The starting design was a 126-residue nanobody directed at a cystatin domain-containing protein from the virilis group. All structures and outcomes described here came from computation, not from experiment.

Target sequence: MKADNNTPLEGMDEEMEDLLREEAIELLKESLSIISQEHAASYDVAKVISVQKQYVSGAVTIFVGQLTDGKTNKQCVITTWEGYPNNIKIKCEGDDAELSFTL

Starting nanobody: QVQLVESGGGLVQAGDSLRLSCAASGRTLGLYRWGWFRQALGKEREFVAVIFRVRGIAYYTDSVKGRFTISRDNAKNTVYLQMNSLKPEDTAVYYCARPFYYNDRNPFEASGYHYWGQGTQVTVSS

Folding the sequences together gives this model.
């Protein structure tokens, strides 16, 4: 529900917090679509379980969710950085390595 | 690699209208939130308005409510600020701004915005 349960948004009402979470999820979906198209991959969001913001050397947003290629669902951790260059890292259950993409 | 360019500023008289534009070029990912800020001479930059792509929701600082309208044209990657009933206290350099990517910082604060235009001067004479 909130984008970062560990850092309350001072000066914002509940409607604003919901809007920011929706914005974050829509941005994730758009980013995964670009990555899928550019890398001939299939990363569609089946479910978002959590969204967590961390403030370590800039802002990092960590999504936990289920991604699908249309056949199977895998739980993945997706890490994004606020700032430039924008980078997305994806680590899914059962994969050997974390994948990294620059948007 | 995103460049924001404001236009439409100028010298006008109190009561006049102006429309500011801010066009984005380069990568369009993350064009979900666009803000306008302004800075009067000798003062700190202050929030004016923000528009979200999600549901088209807009927020304004109290001093401009009912006079200013923010809108966006996603096809042109452009945000607008329609400024009606201008007052001398609206005199400032106006900046458009946007976050680079996801950002849950307060959208009314400059610290939540990564990309900034160079600004356009609005001067309102009595």
């Amino acid at each position: 529900m909130k984008a970062d349960n560990n850092t309350p948004l001072e000066g914002m009402d509940e409607e604003m917090e919901d809007l920011l979470r929706e914005e974050a999820i829509e941005l994730l979906k758009e980013s995964l679509s670009i990555i899928s198209q550019e890398h001939a991959a299939s990363y569609d969001v089946a479910k978002v379980i959590s969204v967590q913001k961390q403030y370590v050397s800039g802002a990092v947003t960590i999504f936990v969710g289920q991604l699908t290629d249309g056949k199977t669902n895998k739980q993945c951790v997706i890490t994004t950085w606020e700032g430039y260059p924008n980078n997305i890292k994806i680590k899914c259950e059962g994969d050997d390595a974390e994948l990294s993409f620059t948007l | 690699q995103v460049q924001l360019v404001e236009s439409g500023g100028g010298l006008v008289q109190a009561g006049d209208s102006l429309r500011l534009s801010c066009a984005a070029s380069g990568r369009t990912l993350g064009l979900y939130r666009w803000g306008w800020f302004r800075q009067a001479l000798g003062k700190e930059r202050e929030f004016v308005a923000v528009i979200f792509r999600v549901r088209g929701i807009a927020y304004y600082t109290d001093s401009v409510k009912g006079r200013f309208t923010i809108s966006r044209d996603n096809a042109k990657n452009t945000v607008y600020l329609q400024m009606n009933s201008l007052k001398p206290e609206d005199t400032a350099v106006y900046y458009c701004a946007r976050p680079f990517y996801y950002n849950d910082r307060n959208p009314f604060e400059a610290s939540g915005y990564h990309y900034w235009g160079q600004g356009t001067q609005v001067t309102v004479s009595s």

Residues are numbered sequentially along each chain, not by an antibody scheme. The nanobody sat across an acidic helix of the target, spanning roughly Glu15 to Glu30. In CDR2, Phe52 lay against the helix's Met16, Leu19, Leu20 and Glu23, while Arg55 paired with its Glu22. CDR1 covered the stretch from Glu23 to Glu30, and CDR3 reached from the helix to the neighbouring strands and the target loop bearing Glu82. Each round was built on and compared with the parent, the best design up to that point.

## Round 1

Y32N in CDR1, with R105A and P107L in CDR3, left the predicted affinity about unchanged. Tyr32 had covered four helix residues and hydrogen-bonded to target Glu30, whereas the smaller Asn32 only grazed target Glu23. Ala105 gave up a salt bridge to target Glu82. Leu107 kept target Met16 and traded Met12 for Leu20, and in the shifted pose the CDR2 backbone bonded to Glu23, perhaps offsetting the losses. The parent was kept.

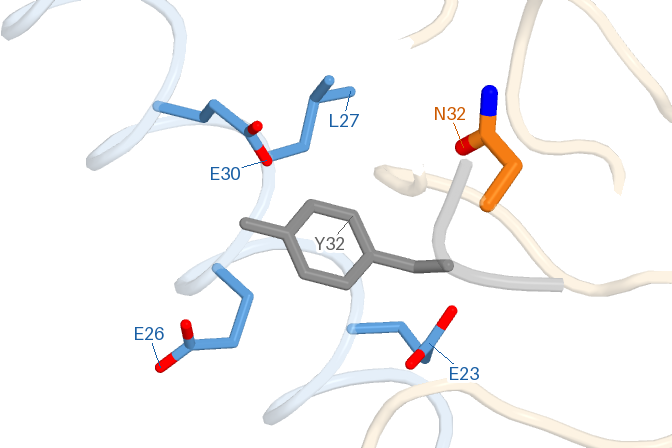
Y32N beside target Glu23, Glu26, Leu27 and Glu30, with the old side chain gray, the new one orange and target residues blue. Here and below, any dashes link polar atoms that lie close in one sampled model; only those that persist from model to model count as bonds in the text.

## Round 2

The predicted effect of F52Y and Y59N in CDR2, with N103Q in CDR3, was strongly negative. No reliable pose emerged, and the parent stayed. Phe52 and Tyr59 had both rested on target Met16, while Asn103 had made little contact. Adding a hydroxyl at 52 and a small amide at 59 may have suited this nonpolar patch poorly.

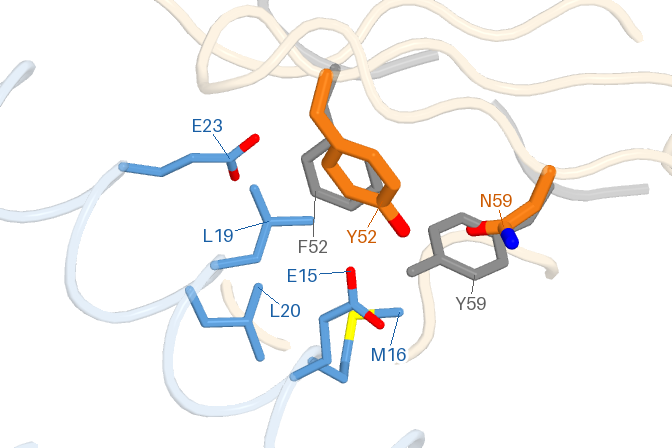
F52Y and Y59N near target Met16, Leu19, Leu20 and Glu23.

## Round 3

A variant carrying L29T in CDR1, Y59F in CDR2, and Y101V and P107W in CDR3 ranked far lower and was dropped. It could not be placed with confidence. Val101 could not supply the hydrogen bond that Tyr101 had made to target Ser31, and tryptophan was a bulky replacement for a proline lying against target Met12 and Met16, but the cause remained unresolved.

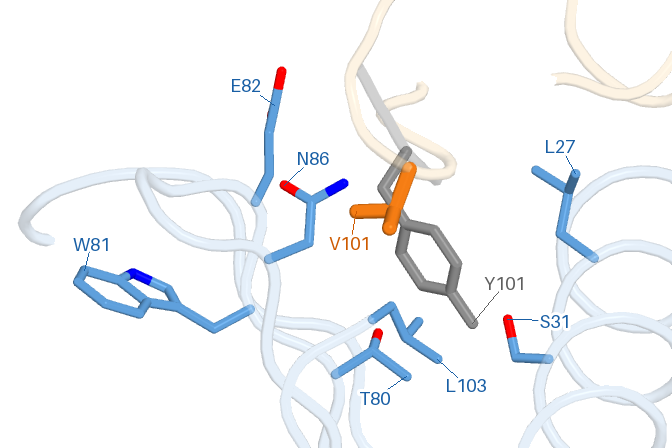
Y101V near target Leu27, Ser31, Thr80 and Glu82.

## Round 4

With R33L in CDR1 and N103Y and Y115M in CDR3, the design ranked about level with the parent, which was retained. Leu33 exchanged a salt bridge to target Glu23 for a backbone hydrogen bond, suggesting that the charge was dispensable. Tyr103 found target Arg21, and Met115 lost a faint contact with target Tyr84. Elsewhere, new CDR2 backbone bonds may have balanced lost CDR3 contacts.

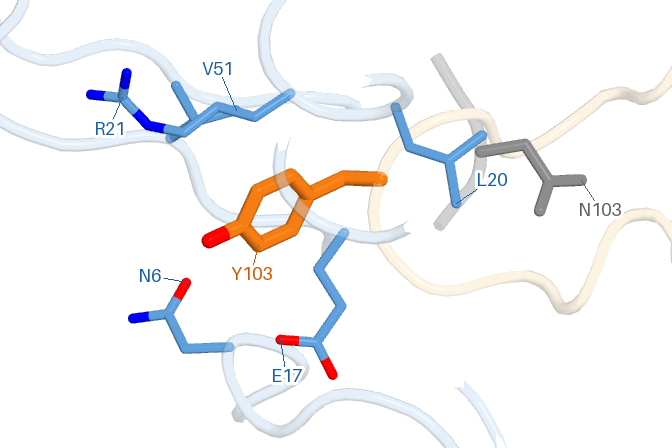
N103Y near target Glu17, Leu20, Arg21 and Val51, with the old binder laid onto the new pose.

## Round 5

Three adjacent CDR3 substitutions, Y101S, Y102V and N103L, gave a predicted gain and made the new parent. The pose shifted, and Ser101 hydrogen-bonded to target Glu82 where the tyrosine had bonded to Ser31. Val102, replacing a ring that lay on target Ala24 and Thr61, fitted against Glu23, Ala24 and Leu27 and bonded to Glu82 through its backbone. Leu103 nestled among target Leu20, Ala24, Lys53 and Thr61, a site that the asparagine had scarcely engaged.

Together, the smaller side chains and the leucine probably let the loop settle between helix and strands, though no single substitution could be credited.

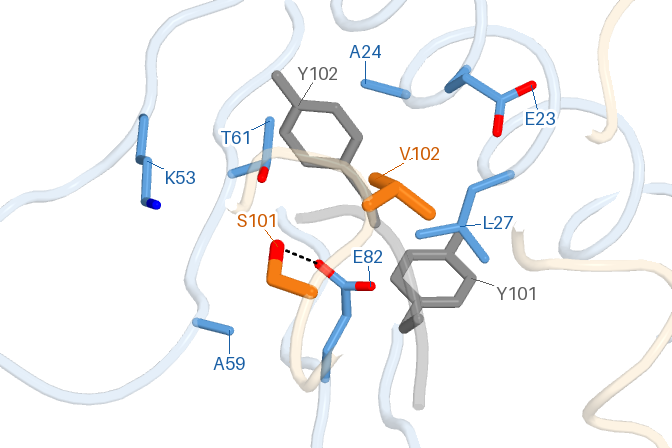
Y102V and Y101S among target Ala24, Leu27, Lys53, Thr61 and Glu82.

## Round 6

Predicted affinity was lower with R33N in CDR1 and R53N and R55K in CDR2, so the parent stood. Asn33 gained a hydrogen bond to target Glu23, but Asn53 lost the salt bridge to target Glu30. Lys55, although still positive, did not hold target Glu22 as arginine had. Two CDR3 salt bridges also disappeared as the pose moved. Arginine's reach and broad charged group may suit these exposed glutamates especially well.

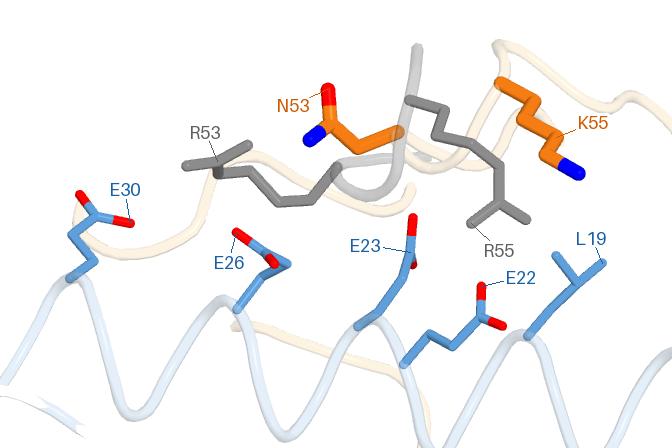
R53N and R55K facing target Glu22, Glu23, Glu26 and Glu30.

## Round 7

Y32E in CDR1, together with F100T and S101D in CDR3, produced a large predicted loss and was set aside. In the parent, all three positions had touched target Glu82. In the altered pose, Glu32 lay on target Leu27 without tyrosine's hydrogen bond, and Thr100 retained little of phenylalanine's packing. Asp101 bonded to target Thr61 but brought its negative charge close to Glu82, a likely source of repulsion.

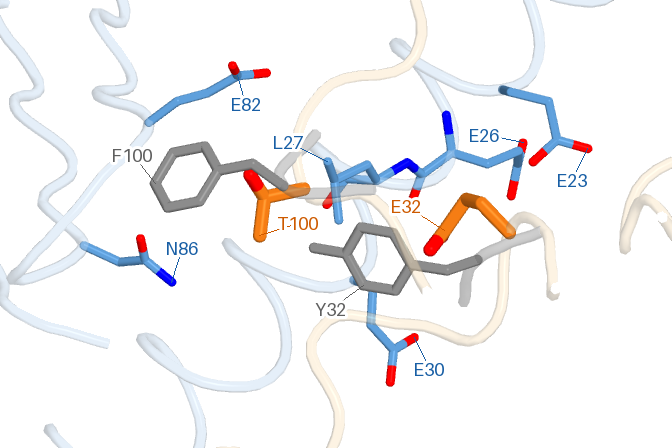
Y32E and F100T near target Leu27, Glu30 and Glu82, with the old binder laid onto the new pose.

## Round 8

Combining R53P and R55G in CDR2 with V102Y in CDR3 gave a design predicted to bind far more weakly. It had no dependable pose and was discarded. The arginines that paired with target Glu30 and Glu22 were both gone, and proline and glycine could have altered the loop's shape. Tyrosine, tolerated at 102 in the starting design, may also have been too large for the rearranged CDR3.

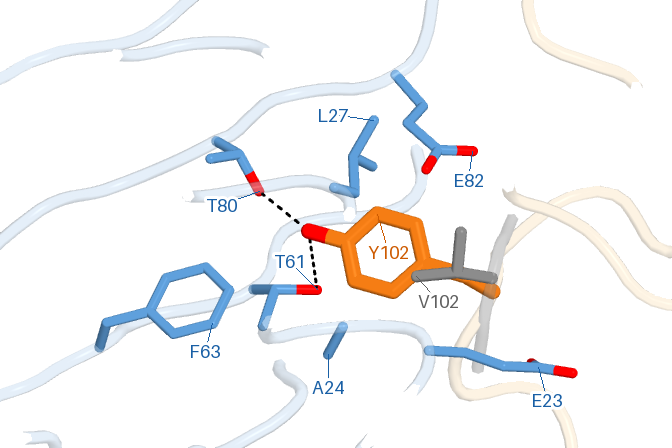
V102Y near target Ala24, Leu27, Thr61, Phe63 and Glu82.

## Round 9

F52L and R55L in CDR2, plus V102T in CDR3, also ranked far below the parent, which remained in place. The variant yielded no trustworthy model of the complex. Leucine offered less surface than Phe52 for target Met16 and Leu19, and no charge at 55 for target Glu22. Threonine matched valine's shape but would have brought a hydroxyl to the nonpolar site by target Ala24 and Leu27.

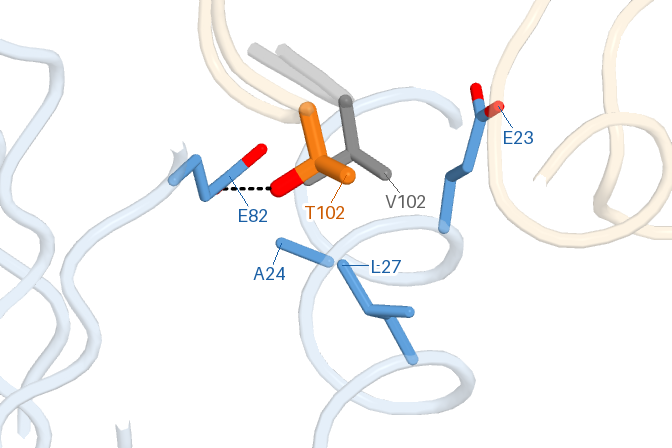
V102T beside target Glu23, Ala24, Leu27 and Glu82.

## Round 10

The predicted effect of L31P in CDR1, with F100L and D104N in CDR3, was positive, and this variant became the parent. Leu31 had touched target Leu27 and Glu30; Pro31 lay against Glu23, Glu26 and Leu27, and its ring may have steadied the loop. The binder's Arg55 and Tyr59 gained packing on target Leu19. Yet Leu100 only brushed target Ala59 and Glu82, and Asn104 surrendered the salt bridge to target Lys53, so the contacts explained the result only in part.

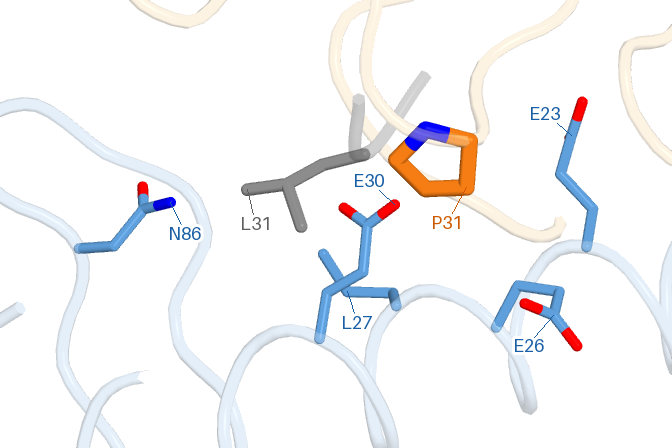
L31P against target Glu23, Glu26, Leu27 and Glu30.

## Round 11

Predicted affinity fell sharply with R55Y and Y59D in CDR2 and F108N in CDR3, and none was adopted. Tyr55 lost both the salt bridge to target Glu22 and the packing on Leu19. Asp59 made no lasting contact where tyrosine had covered target Met12, Met16 and Leu19. As the pose shifted, Asn108 touched target Leu9 instead of Met1 and Met16. Removing two aromatic rings from the Met16 patch plausibly contributed to the loss.

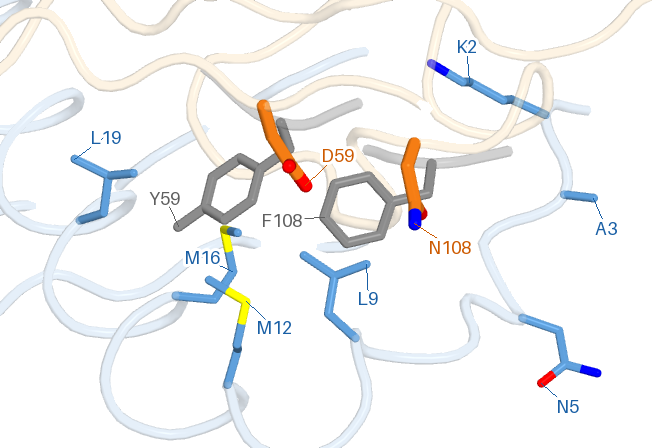
Y59D and F108N near target Leu9, Met12, Met16 and Leu19.

## Round 12

P31S in CDR1, with V102Y and L103N in CDR3, ranked lower and left the parent in place. Ser31 added hydrogen bonds to target Glu30. In a changed pose, Tyr102 packed widely, on target Leu27, Leu28, Thr61, Phe63 and Thr80, but lacked valine's backbone bonds to Lys53 and Glu82. Asn103 touched only target Glu82, vacating the site that leucine had filled by Leu20, Ala24 and Val51. The new contacts apparently did not make up for those anchors.

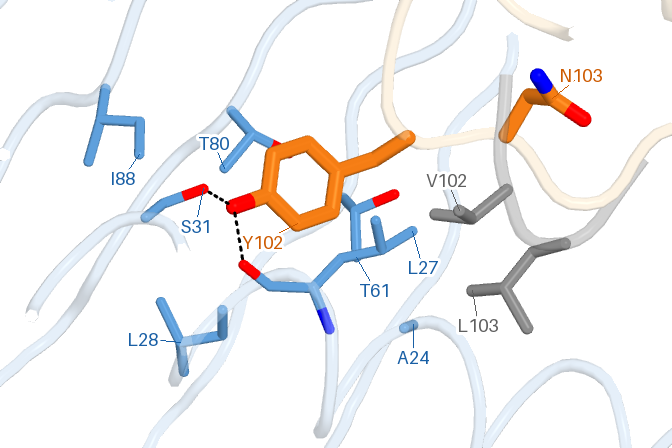
V102Y and L103N near target Ala24, Leu27, Leu28, Thr61 and Thr80.

## Round 13

A large predicted loss followed P31D in CDR1, R55Q in CDR2, and V102S and L103Y in CDR3. The variant had no credible pose and was not pursued. Asp31 would have faced target Glu23 and Glu26 with a like charge, and Gln55 could not form the salt bridge to target Glu22. Serine and tyrosine also departed in size and polarity from the aliphatic pair that had flanked target Ala24.

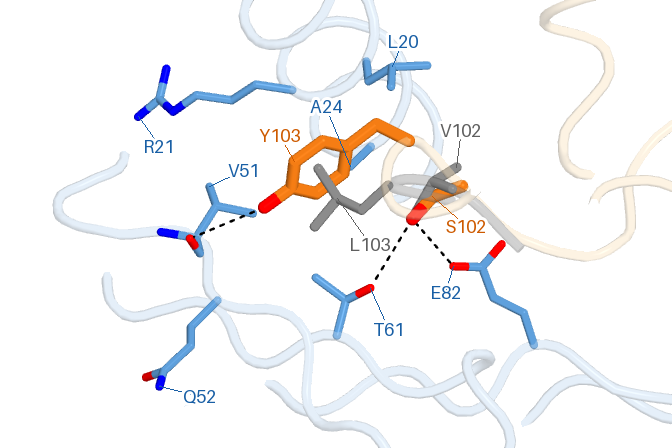
L103Y and V102S near target Leu20, Ala24, Val51 and Glu82.

## Round 14

With P31K in CDR1 and V102F and N106T in CDR3, the nanobody was predicted to bind much more weakly, so the parent was kept. Its placement was again uncertain. Asn106 had made no persistent contact, which pointed suspicion toward the other two positions. Lysine's charge might seem suited to the acidic helix, but it displaced the compact proline, and phenylalanine may have crowded valine's site by target Ala24 and Leu27.

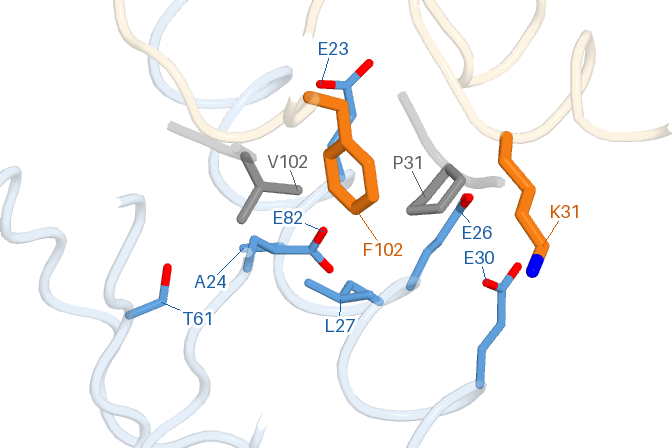
V102F and P31K near target Glu23, Ala24, Glu26 and Leu27.

## Round 15

The set of P31M in CDR1 and N106T and E109V in CDR3 had a negative predicted effect and was not carried forward. Positions 106 and 109 held no steady contact before or after. Met31 touched target Leu27 and Glu30 but not Glu23 or Glu26. The pose moved, and despite new contacts at the periphery, Arg33 lost its backbone bond to target Glu23, while Arg55 and Tyr59 left target Leu19.

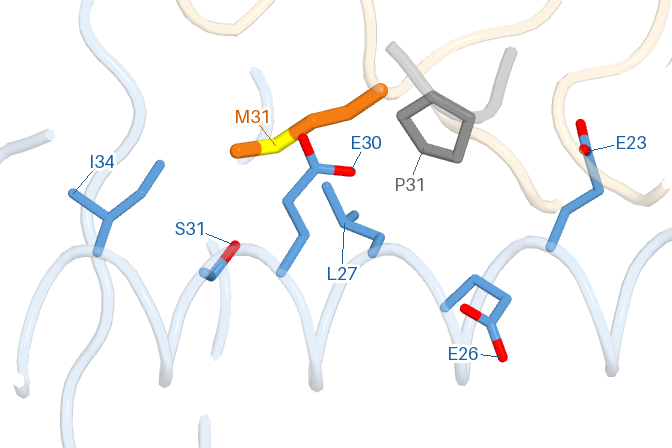
P31M beside target Glu23, Glu26, Leu27 and Glu30.

## Round 16

Y32F in CDR1, V54R in CDR2 and F108L in CDR3 ranked far lower, leaving the parent unchanged. Without its hydroxyl, residue 32 no longer bonded to target Glu82 and lay on the helix instead. Arg54 formed a salt bridge to target Glu22 but lost valine's packing on Glu23, and Leu108 kept only target Met16. The pose shifted and Ser101 lost its bond to target Lys53. New salt bridges evidently could not compensate for the altered fit.

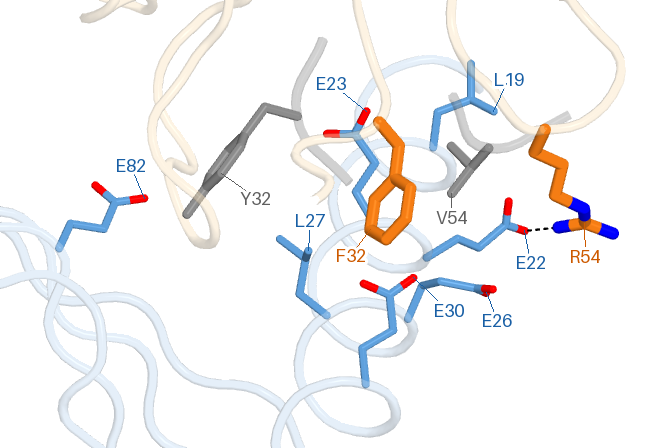
Y32F and V54R near target Glu22, Glu23, Leu27, Glu30 and Glu82.

## Round 17

R27G and P31L in CDR1, with E109D in CDR3, brought a predicted loss, and the parent was retained. Gly27 gave up a hydrogen bond to the backbone of the target's Leu103, and Asp109, like the glutamate, stayed out of contact. Leu31 touched only target Glu30. As in round 15, the pose shifted and Arg55 and Tyr59 came off target Leu19, consistent with Pro31 helping to position the nanobody.

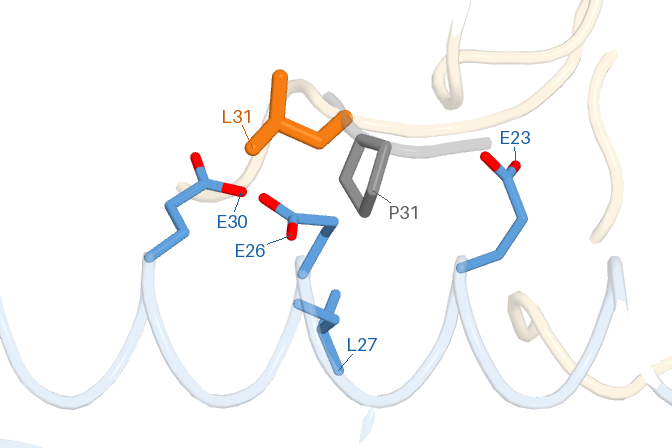
P31L beside target Glu23, Glu26, Leu27 and Glu30.

## Round 18

A variant with W34M in CDR1, I57K in CDR2, and P107V and E109S in CDR3 was predicted to bind more tightly and replaced the parent. Ile57 had only skimmed target Leu19; Lys57 laid its chain on that leucine and formed a salt bridge to target Glu15. Val107 kept proline's contact with target Met16, while positions 34 and 109 remained without steady contacts. The binder's Val54 and Arg105 gained packing on target Leu19 and Glu17, respectively. Lys57 offered the most direct explanation, although it was never tested alone.

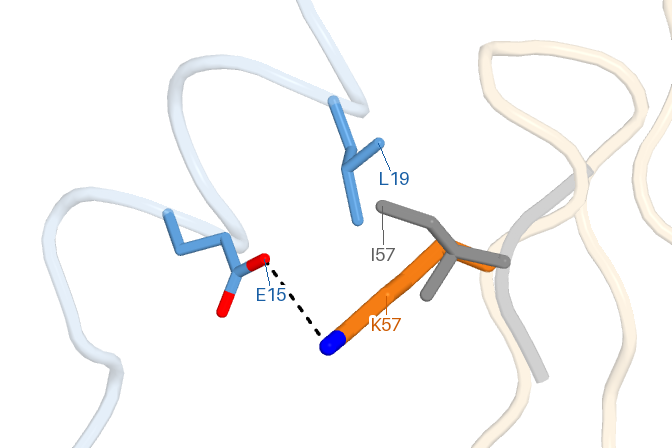
I57K beside target Glu15 and Leu19.

## The final design and the target's preferences

The round 18 design was the best overall. It combined the substitutions of rounds 5, 10 and 18, ranked far higher than the starting nanobody and had a confidently predicted interface.

Final nanobody: QVQLVESGGGLVQAGDSLRLSCAASGRTLGPYRMGWFRQALGKEREFVAVIFRVRGKAYYTDSVKGRFTISRDNAKNTVYLQMNSLKPEDTAVYYCARPLSVLNRNVFSASGYHYWGQGTQVTVSS

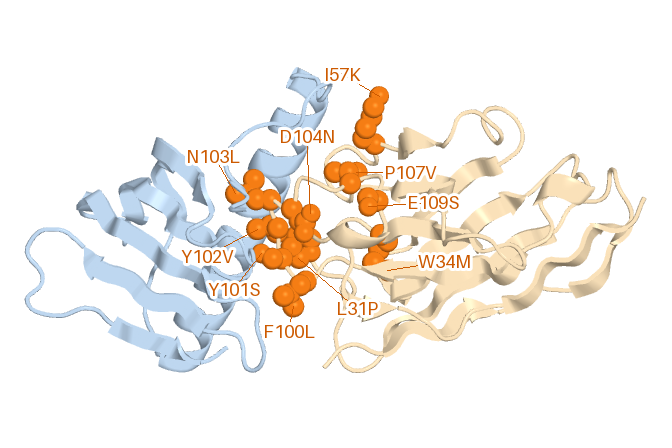
The final complex, with the target pale blue, the binder pale orange and side chains that differ from the start shown as orange spheres.

Because substitutions always came in groups, the preferences at single positions are inferences. The predictions favored a binder that covered the helix's nonpolar face and met its glutamates with long, positive side chains. Aromatic Phe52, Tyr59 and Phe108, helped by Val54 and Val107, covered the patch formed by target Met16 and Leu19. Around it, Lys57 paired with target Glu15, Arg105 with Glu17, Arg55 with Glu22, and Arg53 with Glu26 and Glu30.

Between helix and strands, the predictions favored a small polar residue at 101, a compact aliphatic one at 102 and leucine at 103. Ser101 and the Val102 backbone bonded to target Lys53 and Glu82, while the valine and leucine side chains packed around target Ala24. In CDR1, the favored pair was Pro31 against the helix and Tyr32 bonded to target Glu82.

The predictions argued against placing acidic residues near the target's glutamates, removing the aromatic cover from its Met16, or replacing the binder's Arg55, Pro31 or Val102 once this arrangement had formed. Extra contacts or salt bridges did not bring a predicted gain when they came at the expense of these anchors.